# Nanobody design against a bacterial YCII-related domain-containing protein

Target sequence: MPQYIITYLGGDQPSSPEEGKKHFSKYMDWLSSLGDSAISPANPLKNTNTVNPDGTVSNGGKTQMSGFTIVEADTMEAALLIAKGCPFLDIGGSLEVSELIQMPGQKPT

Starting nanobody, numbered sequentially along the chain: QLQLVESGGGLVQAGGSMRLSCAASRNSDKYIMGWHRQAPGKQRELVAKILFRLTIYADSVKGRFTISRDNTKNTVYLQMNSLKVEDTAVYYCAAENRRLKESYWGQGTQVTVSS

Folding the sequences together gives this model.
Amino acid sequence: MPQYIITYLGGDQPSSPEEGKKHFSKYMDWLSSLGDSAISPANPLKNTNTVNPDGTVSNGGKTQMSGFTIVEADTMEAALLIAKGCPFLDIGGSLEVSELIQMPGQKPT
Amino acid sequence: QLQLVESGGGLVQAGGSMRLSCAASRNSDKYIMGWHRQAPGKQRELVAKILFRLTIYADSVKGRFTISRDNTKNTVYLQMNSLKVEDTAVYYCAAENRRLKESYWGQGTQVTVSS
Repeated sequence: MPQYIITYLGGDQPSSPEEGKKHFSKYMDWLSSLGDSAISPANPLKNTNTVNPDGTVSNGGKTQMSGFTIVEADTMEAALLIAKGCPFLDIGGSLEVSELIQMPGQKPT
Repeated sequence: QLQLVESGGGLVQAGGSMRLSCAASRNSDKYIMGWHRQAPGKQRELVAKILFRLTIYADSVKGRFTISRDNTKNTVYLQMNSLKVEDTAVYYCAAENRRLKESYWGQGTQVTVSS
């Protein structure tokens, strides 16, 4: 079954700690609902740095990526339906969905 | 179908520490696992919950309690430090998956904090 990376881009800061906790709880519910489809379910990121083509290092990222999730789905359409249900969209965030290329000699489990 | 068994409760002095354990009868890593507590005369309240590496704590226990998970043992832990008399309650383990409309609860374990 194909694997897809869903990357979390942008998103608004919550208006209060209470709103942040409510959003995080909705996010946990969504992750739980993925069941066995969630191959790598929660990968929050911090301290992002960019290595530029000239070898210099800049603080921050080019895309505002804050994390990612890897899922199994039969098709890109199915992966997009999974992503459309994510509460990250409710806070103005965007999700990029890409299919992982299976490399020669890699054994799926 | 999922059975949850709590252990580790008992009597402890204020300021002390205690670790609760919740063993699941089968793989539970895709469930939101949590600890709730109910003091005499009060409604049951969430203490902490965990899904993968994500955690949420009640404000009353933040900084003192730590929820953790060992998926190889299908076990969830609640490390309780700096215990207060108001932490006295029956502590329940719960497993929830809203998409499957599944909710399972343990029988509870008593924690008593004496002054």

All structures and binding effects described here are computed predictions, and none has been measured.

## CDR1 at the end of the target helix

The predicted verdict on Lys30Arg is improved binding. In the binder's CDR1, Lys30 lies against target Gly35 and forms a salt bridge with Asp36. Arginine keeps both interactions and adds hydrogen bonds to the target backbone at Gly35 and Ala38, while its own backbone bonds to target Ser32. Its guanidinium group offers more hydrogen-bond donors than lysine's amine, which probably suits this loop. The variant becomes the reference, the design on which further mutations are made.

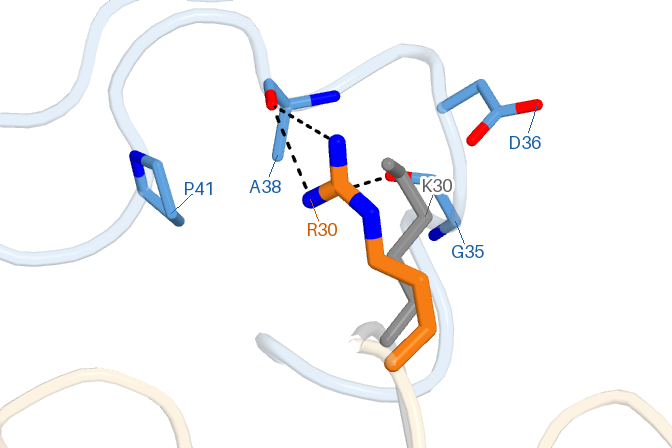
Lys30Arg beside target Gly35, Asp36, Ala38 and Pro41, with the old side chain gray, the new one orange and target residues blue. Throughout, dashed lines are the polar contacts of just the one model drawn; the text goes by what most predictions agree on, which may be fewer bonds.

## The hydrophobic face of the helix

The Leu51Val variant's engagement with the target likely fades sharply. In the reference, CDR2 residue Leu51 rests on target Met28, Leu31 and Ser32. With valine, no reliable complex is predicted. A shorter side chain that branches next to the backbone may be unable to fill this spot, and leucine stays.

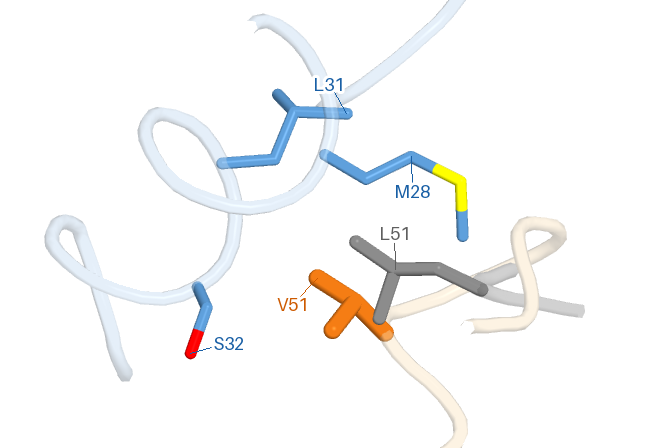
Leu51Val with target Met28, Leu31 and Ser32.

Built from the reference, the Ile32Arg variant is predicted to be a much weaker binder. Ile32 in CDR1 covers target Met28, Asp29 and Ser32, whereas the variant cannot be placed on the target with confidence. Although the aspartate offers an opposite charge, a long, charged side chain probably fits poorly where a compact hydrophobic one sat. The mutation is dropped.

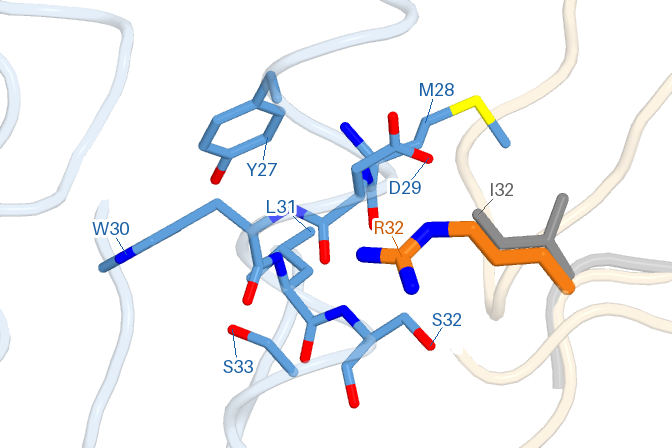
Ile32Arg laid onto the reference pose, with target residues Tyr27 through Ser33.

Given Leu54Trp, modelled binding drops steeply. Binder Leu54 nestles among target Phe24, Tyr27, Met28, Ala42 and Pro44, between the helix and a loop. The variant has no dependable binding pose, and a plausible reason is that the indole ring is too large for this hollow. Leucine is retained.

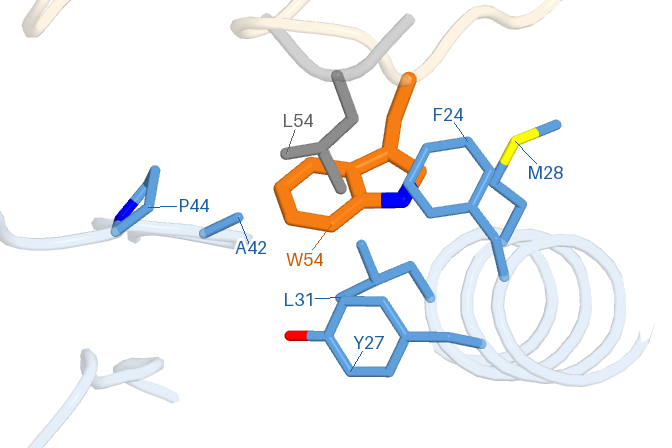
Leu54Trp among target Phe24, Tyr27, Met28, Leu31, Ala42 and Pro44.

## CDR3 and CDR2 along the helix

Computed for Arg98Lys: essentially unaltered binding. Both side chains at this CDR3 position lie against target Asp29 and form a salt bridge with it, so the contact does not seem to need arginine in particular. With nothing gained, the reference keeps Arg98.

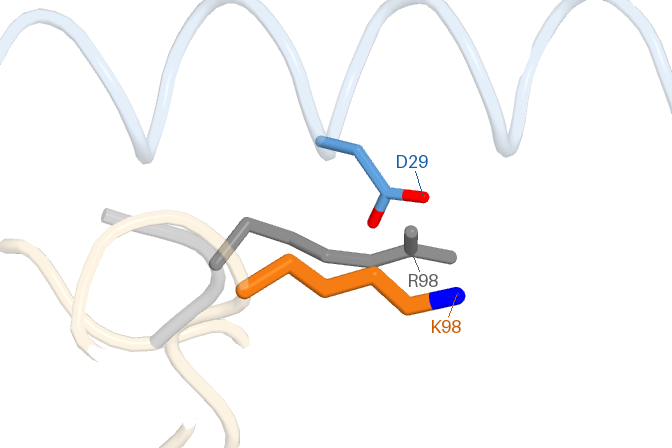
Arg98Lys next to target Asp29.

Against the reference, Leu54Phe with Arg99Phe likely loses on binding by a wide margin. Binder Leu54 occupies the hydrophobic hollow, while Arg99 touches target Ser33 and hydrogen-bonds to the backbone of Leu34. The double mutant yields no trustworthy complex and is discarded. Crowding at position 54 would agree with the tryptophan result, but phenylalanine at 99 also removes a polar side chain, and the effects cannot be separated.

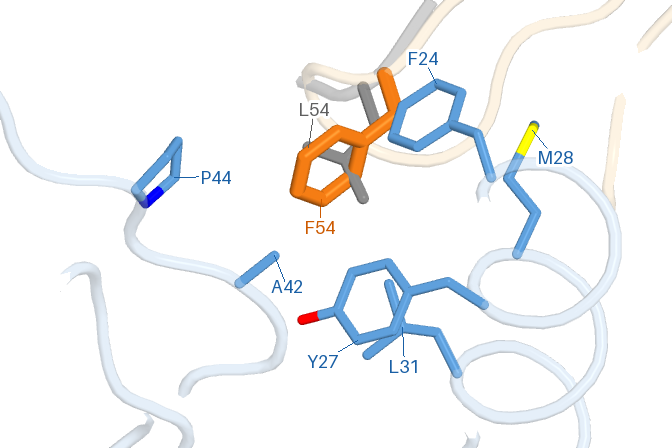
Leu54Phe among target Phe24, Tyr27, Met28, Leu31, Ala42 and Pro44.

For Lys49Ser, the computed verdict is greatly reduced binding. Lys49 in CDR2 hydrogen-bonds to target Ser25 and leans on Met28. The variant's placement is uncertain, but serine is probably too short to replace either lysine's polar tip or its aliphatic stem. Lys49 stays.

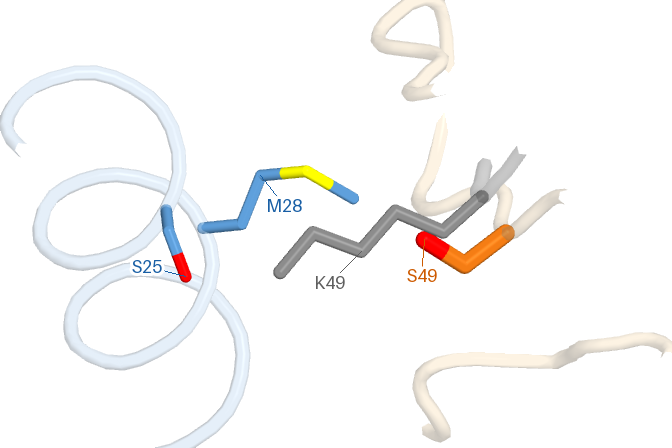
Lys49Ser with target Ser25 and Met28.

With Arg98Leu, engagement with the target likely weakens severely. The reference pairs Arg98 with target Asp29, and the leucine variant finds no convincing pose. Since lysine is tolerated here, the inference is that the target's carboxylate needs a polar partner, which leucine cannot supply. The reference is unchanged.

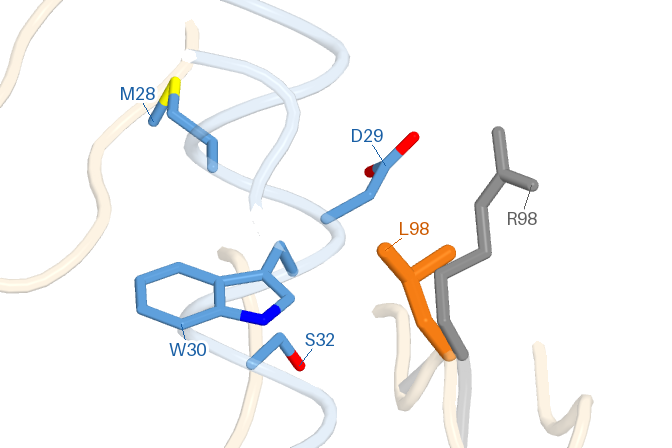
Arg98Leu laid onto the reference pose, near target Met28, Asp29, Trp30 and Ser32.

## In and around the CDR2 core

The Phe52Ile variant is expected to be a far weaker binder than the reference. Binder Phe52 sits against Pro41 and Ala42 in the target loop, and no well-defined complex emerges with isoleucine. Aromatic rings often stack well on proline, and a smaller, branched side chain may be a poor substitute for that flat surface. Phenylalanine is kept.

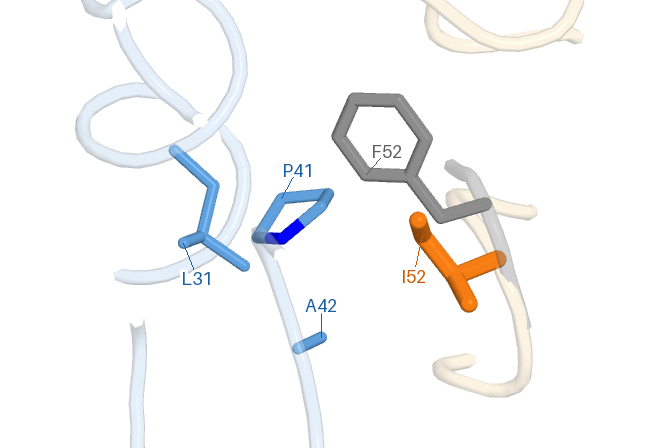
Phe52Ile with target Leu31, Pro41 and Ala42.

Predicted binding drops with Leu51Ile. Isoleucine still meets target Met28, Leu31 and Ser32, and the binder even gains a hydrogen bond from Arg53 to target Asn43 and a contact from Leu54 to target Leu31. However, binder Arg30 loses its hydrogen bonds to target Ser32, Gly35 and Ala38. The altered branching may shift how the binder sits, at a cost to CDR1. The variant is set aside.

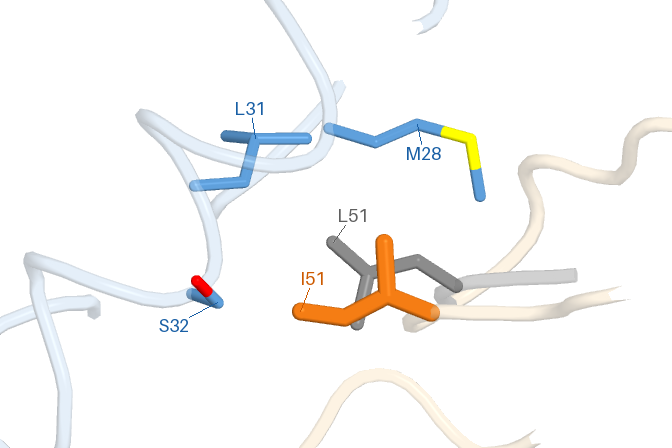
Leu51Ile with target Met28, Leu31 and Ser32.

Computed for Ile50Phe with Asn97Tyr: much weaker binding. In the reference, binder Ile50 only grazes target Met28, and binder Asn97 only grazes target Ser32. These faint contacts do not explain the loss, and the variant gives no reliable pose to inspect. Either larger ring might disturb the binder's own loops, and neither is adopted.

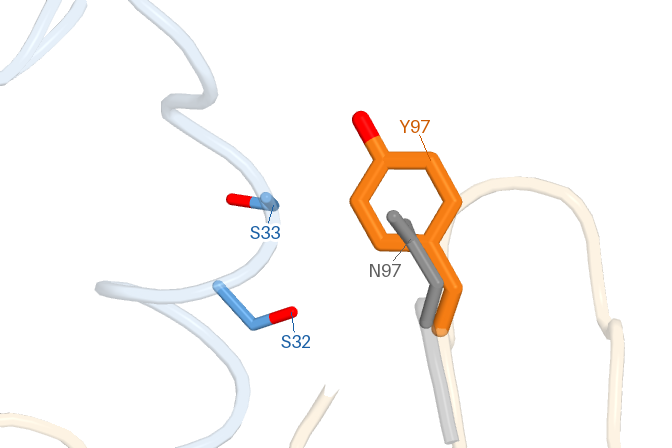
Asn97Tyr laid onto the reference pose, beside target Ser32 and Ser33.

Leu51Ala likely loses heavily to the reference on binding. Alanine removes most of the side chain that meets target Met28, Leu31 and Ser32, and the complex is no longer predicted with confidence. Together with valine and isoleucine, this suggests that the site depends on both the reach and the shape of leucine, which remains in place.

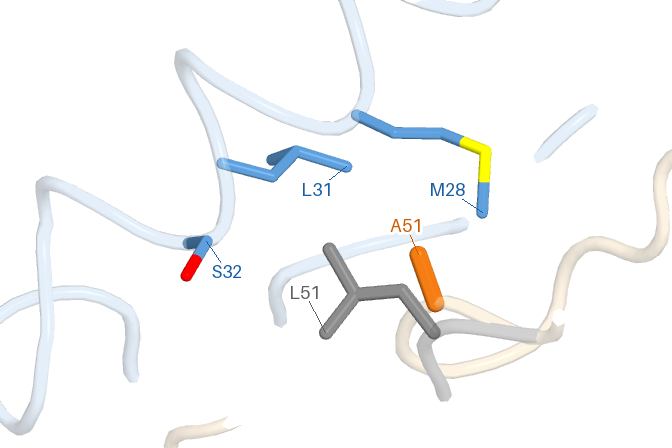
Leu51Ala laid onto the reference pose, with target Met28, Leu31 and Ser32.

## The CDR2 edge and the CDR3 flank

The modelled verdict on Ile56Leu with Arg98Asn is improved binding. Binder Ile56 contacts target Phe24, Ser25 and Met28, and leucine trades the Met28 contact for one with Lys21. Binder Asn98 replaces the salt bridge with hydrogen bonds to the side chain and backbone of target Asp29, and also touches Ser33. Elsewhere, binder Tyr57 loses its backbone hydrogen bond to target Lys21, and binder Asp59 comes near the like charge of target Glu18.

Neither mutation can be credited alone, though position 98 apparently manages without a positive charge when it can still hydrogen-bond. Both enter the reference.

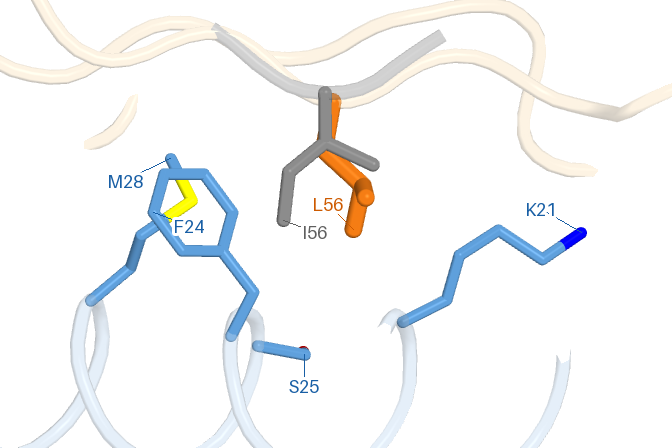
Ile56Leu with target Lys21, Phe24, Ser25 and Met28.

The Arg99Tyr variant's engagement with the target likely remains steady. Binder Arg99 hydrogen-bonds to the target backbone at Ser33 and Leu34. Tyrosine gives up those bonds and lies against target Ser33 and Gly35, while binder Asn98 gains a backbone hydrogen bond and packing with target Ser32. The gains and losses appear to cancel, and Arg99 stays.

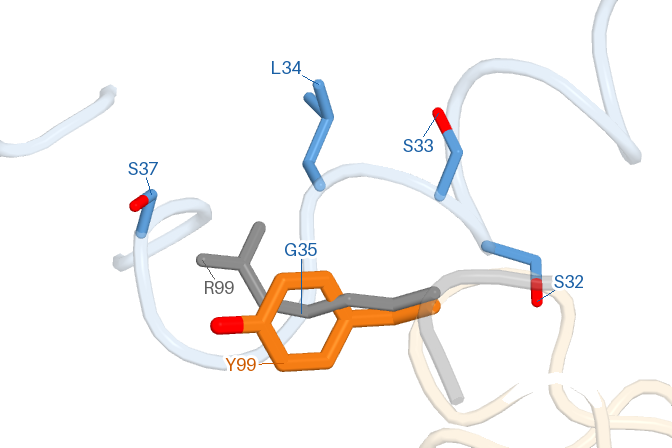
Arg99Tyr with target Ser32, Ser33, Leu34, Gly35 and Ser37.

Built on the reference, the Glu96Thr variant is predicted to be the stronger binder by far. Direct contacts explain little, since the glutamate merely brushes target Ser32 and the threonine merely brushes target Asp29. Around it, binder Asn97 now rests on target Asp29 and bonds to its backbone, as Asn98 loses its own bond to that backbone. Binder Arg30 gains packing against target Asp36, Leu56 loses contact with target Ser25, and Asp59 is no longer close to target Glu18.

Removing a negative charge near target Asp29 may ease repulsion and let CDR3 settle against the helix. This variant becomes the reference.

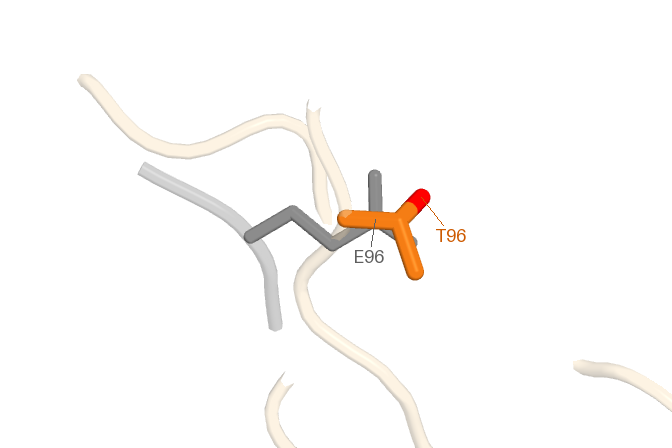
Glu96Thr, with no target residue close enough to be drawn.

Against the reference, Tyr31Asn with Asn97Ser likely loses badly on binding. Binder position 31 hardly reaches target Ser32 with either side chain. Binder Ser97 makes no consistent target contact, giving up asparagine's packing and hydrogen bond with target Asp29. Its neighbour Asn98 loses a backbone hydrogen bond to the same aspartate, and Arg99 loses its contacts with target Trp30 and Gly85. CDR3 seems to loosen, but either mutation could be responsible, and neither is carried forward.

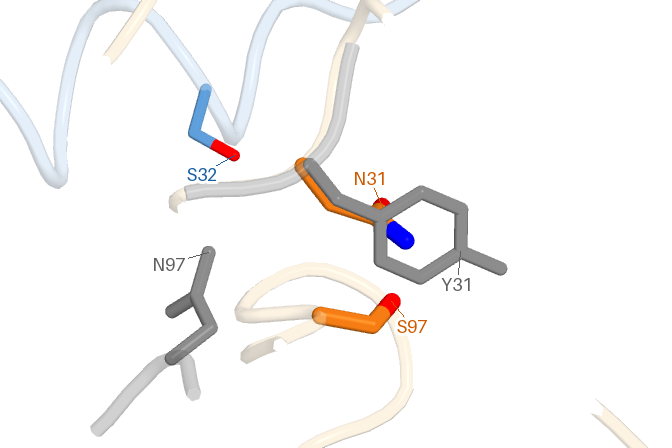
Asn97Ser and Tyr31Asn near target Ser32, with the old binder laid onto the new pose.

## The whole interface

The best design carries Lys30Arg, Ile56Leu, Glu96Thr and Arg98Asn. Its interface is modelled with confidence, and it is predicted to bind far better than the starting nanobody.

Final sequence: QLQLVESGGGLVQAGGSMRLSCAASRNSDRYIMGWHRQAPGKQRELVAKILFRLTLYADSVKGRFTISRDNTKNTVYLQMNSLKVEDTAVYYCAATNNRLKESYWGQGTQVTVSS

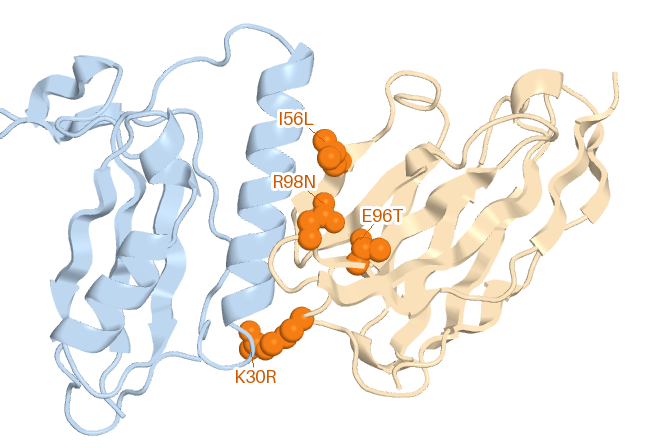
The final complex, with the target pale blue, the binder pale orange and side chains that differ from the start as orange spheres.

The predictions favor a closely fitted hydrophobic core against the target helix from Phe24 to Ser32 and the loop at Pro41 and Ala42. On the binder, this means a compact hydrophobic residue at 32, leucines at 51 and 54, and an aromatic ring at 52. Alongside them, the long side chain of Lys49 reaches target Ser25 and Met28, and an aliphatic residue at 56 covers target Phe24.

Around that core, they favor polar groups matched to the target's aspartates and exposed backbone. Arginine at binder position 30 serves the target loop around Asp36. Near target Asp29, the preferred CDR3 has neutral threonine at 96, asparagine at 97 and a hydrogen-bonding side chain at 98, while 99 accepts arginine or tyrosine.

The changes to avoid, by these predictions, are shortening binder residue 49, shortening or beta-branching 51, and replacing the ring at 52 with isoleucine. A bulky aromatic at 54, arginine at 32, glutamate at 96 and leucine at 98 are also disfavored.